Side-chain swaps in a minibinder against gamma-glutamylcyclotransferase

The starting design is a 73-residue minibinder with three helices and a short tail, set against gamma-glutamylcyclotransferase from a Deltaproteobacteria bacterium. All structures and binding effects described here are computed predictions, not laboratory measurements.

Target: MSDGRVWYFAYGSNMEAATLRGRRGVEPSRALRARAAGWRLVLDKPPLLPVGEAFANIVPDPHAAVLGVLYEITRADWEHLELTEGVRIGNYRSVTVRASSLAEPALEVNALALSSDRRDPTLGPSERYMARLVAGAEEHGLPAEYVAFLRAVPARPETPEAAAFRPLLEDVLRRRW

Starting binder: MITKEDLKEIFEDVLDELGIKDEKLRKDATDYWVKNYGFDLLELLRKAGLSDEEIREVYHEDIKGVLKNLEDV

The predicted pose of the binder on its target:
Amino acid sequence: MSDGRVWYFAYGSNMEAATLRGRRGVEPSRALRARAAGWRLVLDKPPLLPVGEAFANIVPDPHAAVLGVLYEITRADWEHLELTEGVRIGNYRSVTVRASSLAEPALEVNALALSSDRRDPTLGPSERYMARLVAGAEEHGLPAEYVAFLRAVPARPETPEAAAFRPLLEDVLRRRW
Amino acid sequence: MITKEDLKEIFEDVLDELGIKDEKLRKDATDYWVKNYGFDLLELLRKAGLSDEEIREVYHEDIKGVLKNLEDV
């Protein structure tokens, strides 16, 4: 039996259903397009592997906001996200954001989110990664202005290091474990 | 007592379990992890009250979890 439900605010590739429900195996009971005030989206989190690319992150900024998706999930699913995002090994850490729905129903909650103190502003996201953010944002109907903002984020082709690791990691994902 | 060699071994054991065999990729990833994550996190986990045996298990399971799931929030 689950320990109850929590709100999770996703701002990266976990906005895409194929990623969240498929690859991550998380099945939310609710999904609401939402806004987290007081945070800014940055693309500066280096991955655990030295591939020369960056993933999404959020950092405190009282003059900014991040758009994303509020998911209602089980605590067990949240613990799975913490494990697979490396919270215990310091890859990301859990933070609380104040998030509000952008549509009906009106809702404002304290939600769990992932933020990282590991930042490398010399890195940038791949085109492949940004396409997943755009797809998730479009899928949930985030405002057109925000989708345009995501499309305008400078992105780059996959690095040689990332290209070398990707088929190995994709093979790992396909295996039955 | 967890040493640098222990941290390398844990990461390499995970790569073995995942079937990642390319020697250059393994070395680069292992060295990067030990330099940037390994020892810094050891202090944090000890402060949380974990024994060395529990810390080895956390590293093994969590490194594997991250690599199997593509850490890309």

The binder's second helix lies against the target's Phe165 and Leu48–Pro50 loop. From the third helix, Asp62 forms a salt bridge with target Arg88. The tail ends in Val73, whose backbone hydrogen-bonds to target Gly12, Ser13 and Asn14. Each candidate is made from, and compared with, the best binder so far, called the template.

1. Does Leu70→Phe improve binding? No, predicted binding is neither better nor worse. This tail residue gives up backbone hydrogen bonds to target Arg23 and Arg24 but gains contact with Leu49, Ala162 and Arg166, perhaps an even trade. The template is unchanged.

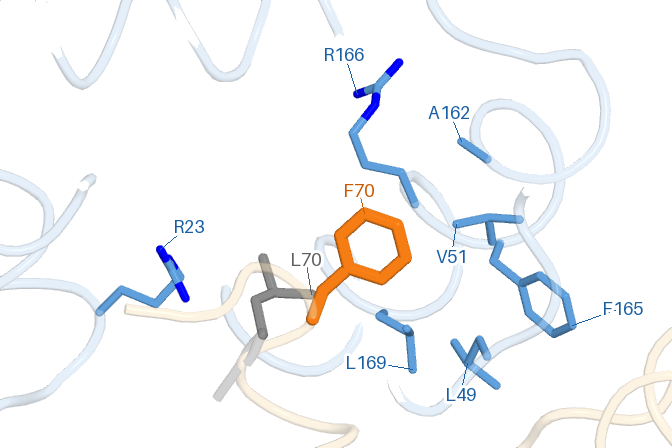
Leu70→Phe, with the old side chain gray, the new one orange, and target residues including Arg23, Leu49 and Arg166 blue. In every panel, a dashed line is a polar contact in that particular model; the text goes by what most predictions agree on, which may be fewer bonds.

2. Is Lys68→Met deleterious? No, it is predicted to be neutral, and lysine stays. At the end of the third helix, methionine still meets target Val172, though not Trp177, suggesting that the positive charge is dispensable.

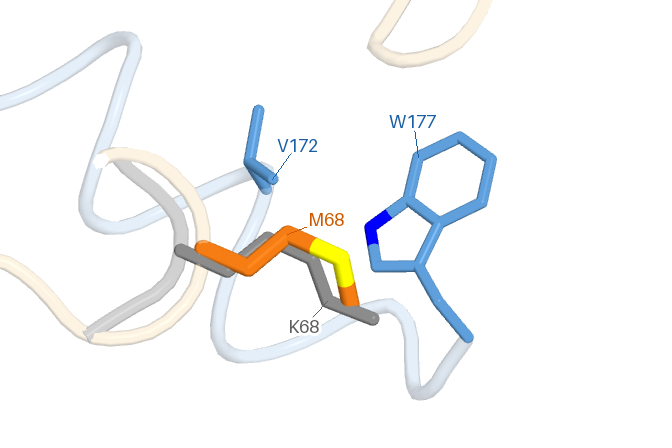
Lys68→Met beside target Val172 and Trp177.

3. Does the binder bind better with Lys68→Phe? No, it is predicted to bind worse. A rigid ring may fit beside target Val172 less easily than flexible lysine or methionine, but this candidate cannot be placed reliably, so its contacts are unknown.

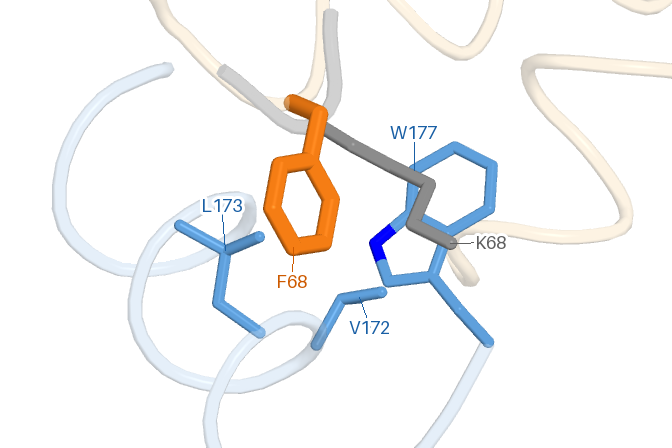
Lys68→Phe with target Val172, Leu173 and Trp177.

4. Imagine a candidate differing from the template only by Glu61→Phe. How would its affinity compare? It is predicted to be lower. This third-helix glutamate only grazes target Leu83, and the new placement is uncertain, so contacts do not explain the loss.

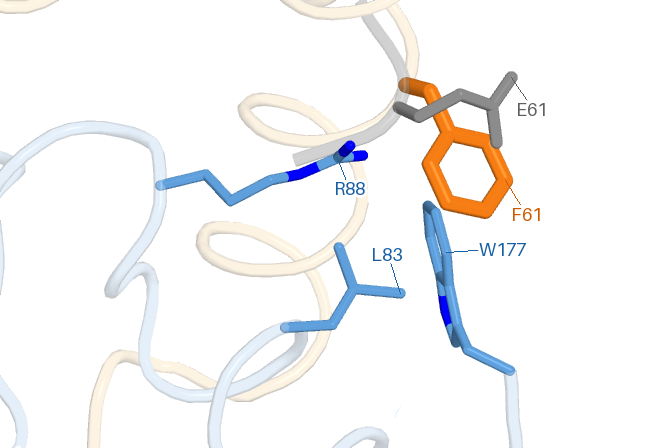
Glu61→Phe with target Leu83, Arg88 and Trp177.

5. Does Asp62→Met weaken binding? Yes, predicted binding falls sharply. Aspartate rests against target Leu83 and Ile89 while pairing with Arg88. Uncharged methionine cannot make that salt bridge, a likely cause, although no dependable bound arrangement emerges.

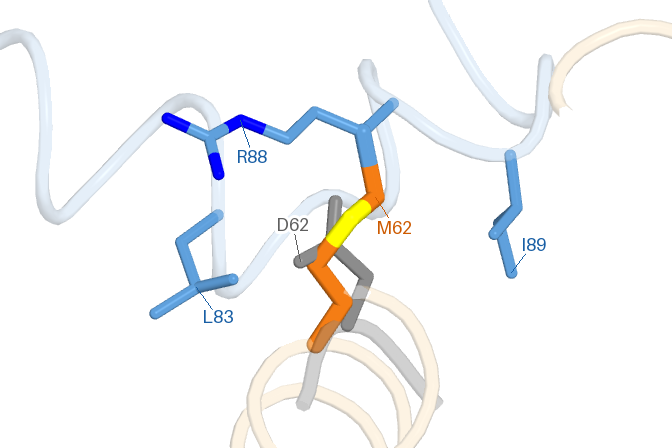
Asp62→Met with target Leu83, Arg88 and Ile89.

6. Does Asp62→Lys raise, lower or preserve binding? It greatly lowers predicted binding, again with an uncertain placement. Lysine could repel target Arg88, but since neutral methionine also fares badly, losing the acid is the simpler explanation. Asp62 stays.

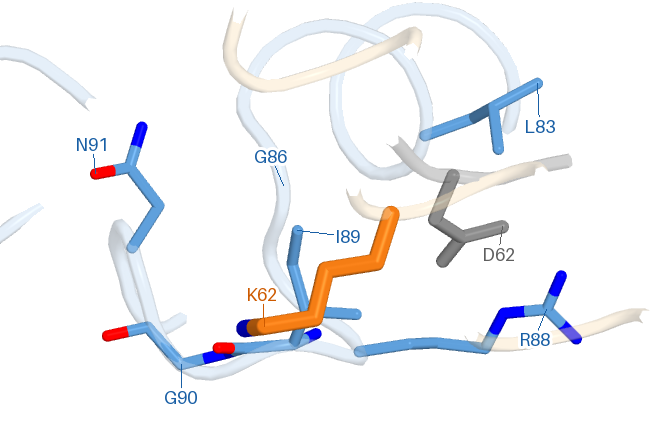
Asp62→Lys, laid onto the template's pose, near target Leu83, Arg88 and Ile89.

7. Is Asp72→Tyr an improvement? Yes, predicted binding improves, and this candidate becomes the template. The tail aspartate's salt bridges to target Arg23, Arg24 and Arg132 disappear, while tyrosine retains contact with target Phe55 and adds Leu48 and Tyr92. Packing a ring among these nonpolar and aromatic neighbours apparently outweighs the lost charge pairs.

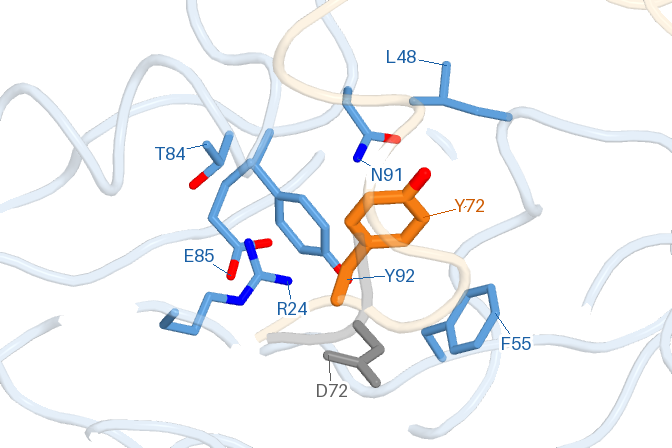
Asp72→Tyr among target Arg24, Leu48, Phe55 and Tyr92.

8. Is Leu25→Tyr deleterious to binding? Yes, it is predicted to be. Leucine, in the second helix, touches target Ala164 and Phe165, whereas tyrosine keeps only Phe165. Binder Ala29 also loses that residue, as though the larger ring holds the helices apart.

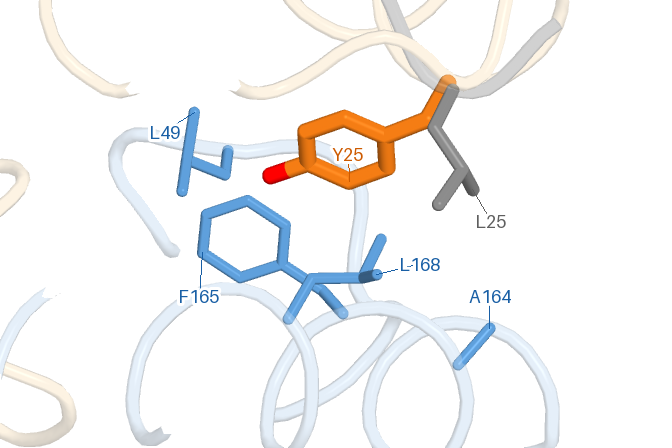
Leu25→Tyr near target Ala164, Phe165 and Leu168.

9. Is binding better with Leu25→Lys? No, it is modelled as worse. Lysine still reaches target Ala164 and Phe165, but binder Ala29, Tyr32 and Val66 lose packing contacts. Together with the tyrosine result, this suggests that the patch suits a moderately sized nonpolar side chain. Leu25 stays.

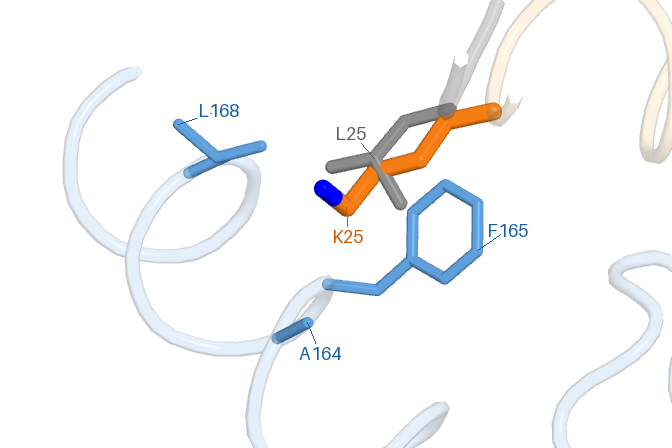
Leu25→Lys near target Ala164, Phe165 and Leu168.

10. Suppose a candidate carries both Asp62→Glu and Val73→Leu. How would its affinity compare? It is predicted to be far lower. Glutamate preserves the salt bridge to target Arg88. Leucine, however, leaves valine's pocket and its backbone bonds to target Gly12–Asn14, landing against Arg166, Leu169 and Leu173. The displaced tail is a plausible cause, but neither swap is tested alone, and neither is kept.

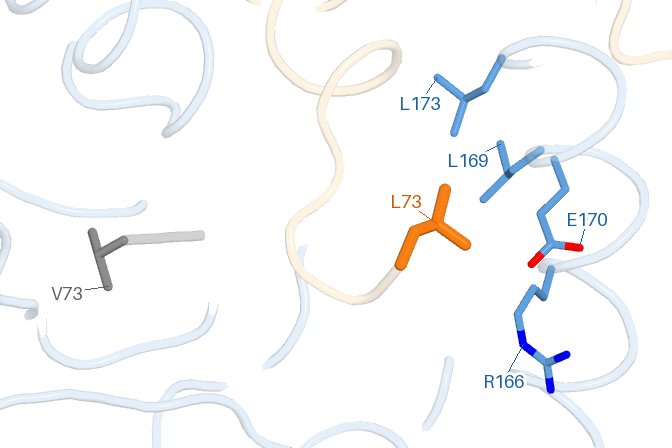
Val73→Leu, with the old binder laid onto the new pose, near target Arg166, Leu169 and Leu173.

11. Do Tyr37→Trp and Leu70→Phe together weaken binding? No, they strengthen predicted binding, and both enter the template. In the second helix, tryptophan keeps a hydrogen bond to target Pro47's backbone, trades the one to Pro46 for packing, and reaches Asn91. Phe70 adds contact with target Leu49, Val51, Ala162 and Phe165. Broader packing may explain the gain. Leu70→Phe was neutral on an earlier template, but neither swap is isolated here.

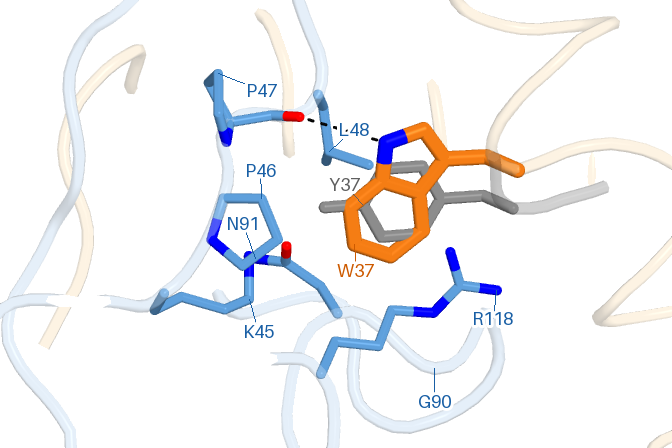
Tyr37→Trp beside target Pro46, Pro47, Leu48 and Asn91.

12. Does Leu41→Ala raise, lower or preserve binding? It raises predicted binding and is carried forward. This second-helix position keeps target Ile89 and loses Gly90, while binder Tyr72 gains contact with target Leu48. Less bulk may let the helix settle more comfortably.

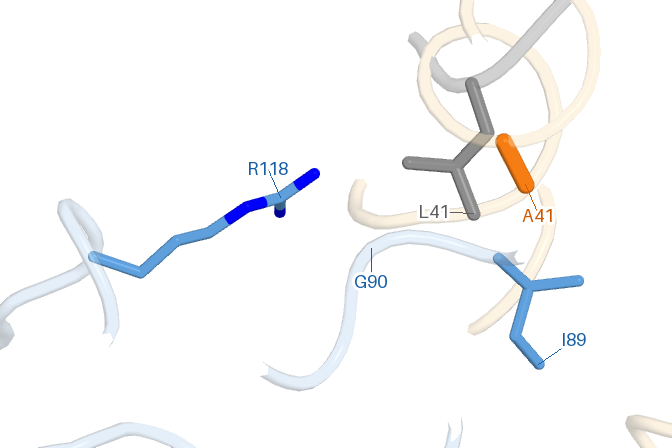
Leu41→Ala beside target Ile89 and Gly90.

13. Does combining Lys68→Met with Tyr72→Asp improve binding? No, the prediction is a regression, and the template stands. Methionine removes a positive charge near target Arg176 and meets Val172, but aspartate only skims the site where tyrosine lay against target Leu48, Phe55 and Tyr92. The earlier single swaps point to the lost ring, though this pair cannot confirm it.

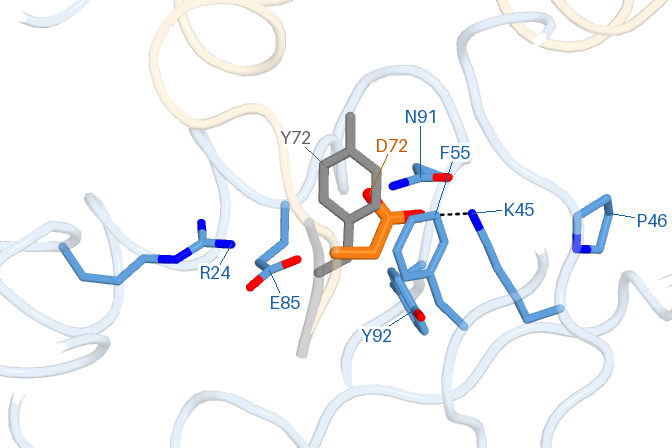
Tyr72→Asp among target Arg24, Phe55 and Tyr92.

14. Is Asp28→Phe deleterious? Yes, predicted binding is far worse. The second-helix aspartate hardly reaches target Pro50, while phenylalanine presses against it and Glu161. Binder Tyr32, Leu45 and Asp62 lose packing contacts, so the ring may disturb the wider fit despite some gains elsewhere. Asp28 stays.

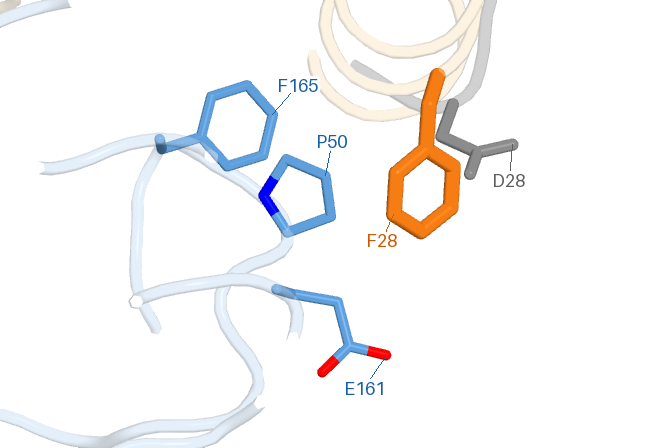
Asp28→Phe near target Pro50, Glu161 and Phe165.

15. Does the binder bind better with Tyr59→Leu? Yes, it is predicted to, and the template takes the swap. The third-helix tyrosine has no consistent target contact, and leucine merely brushes target Ile89. The benefit may be indirect, since binder Glu61 now meets target Leu83 and forms a salt bridge with Arg88.

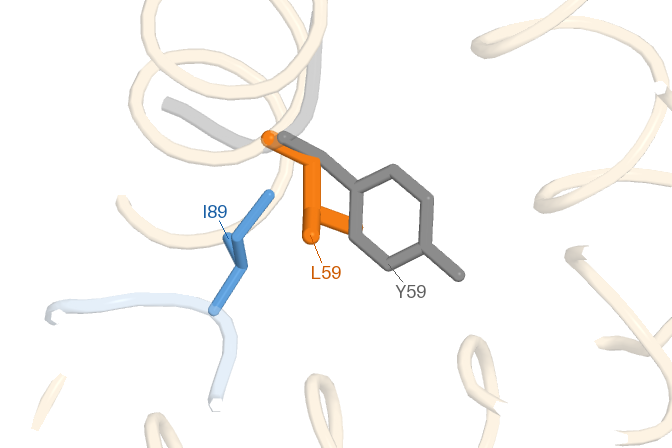
Tyr59→Leu near target Ile89.

16. Imagine changing the template only by Phe70→Tyr. How would affinity compare? It is predicted to be roughly unchanged, so phenylalanine stays. The ring moves from target Val51, Ala162, Phe165 and Arg166 to Leu49, Phe55 and Leu169, and the residue's backbone hydrogen-bonds to target Arg23. The two arrangements seem to serve about equally.

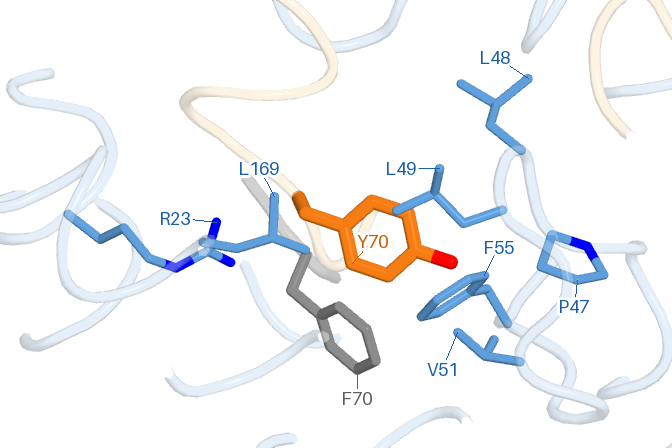
Phe70→Tyr among target Arg23, Leu49, Phe55 and Leu169.

The best design overall is candidate 15, which carries Tyr37→Trp, Leu41→Ala, Tyr59→Leu, Leu70→Phe and Asp72→Tyr. Its interface is modelled with confidence, and it is predicted to bind far better than the starting design.

Its sequence: MITKEDLKEIFEDVLDELGIKDEKLRKDATDYWVKNWGFDALELLRKAGLSDEEIREVLHEDIKGVLKNFEYV

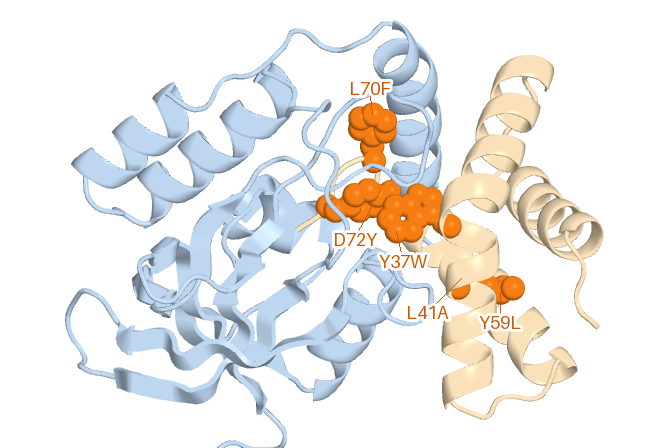
The final complex, with the target pale blue, the binder pale orange and side chains that differ from the start as orange spheres.

Against this target, the predictions favor a binder whose tail ends in Val73, tucked against target Tyr11, Ala56, Tyr92 and Leu114 with its backbone bonded to Gly12–Asn14. They favor tyrosine over aspartate at binder position 72, and acids at 61 and 62 facing target Arg88. Binder Tyr32 and Trp37 cover the target's loop around Pro47 with aromatic rings, while nonpolar Leu25 meets target Phe165. Smaller side chains, alanine at 41 and leucine at 59, are preferred near target Ile89, and binder position 70 tolerates leucine, phenylalanine or tyrosine.

The predictions argue against removing the binder's acid at 62, placing phenylalanine at 28, 61 or 68, or putting tyrosine or lysine at 25. Enlarging Val73 also looks risky, though that evidence comes from a paired swap.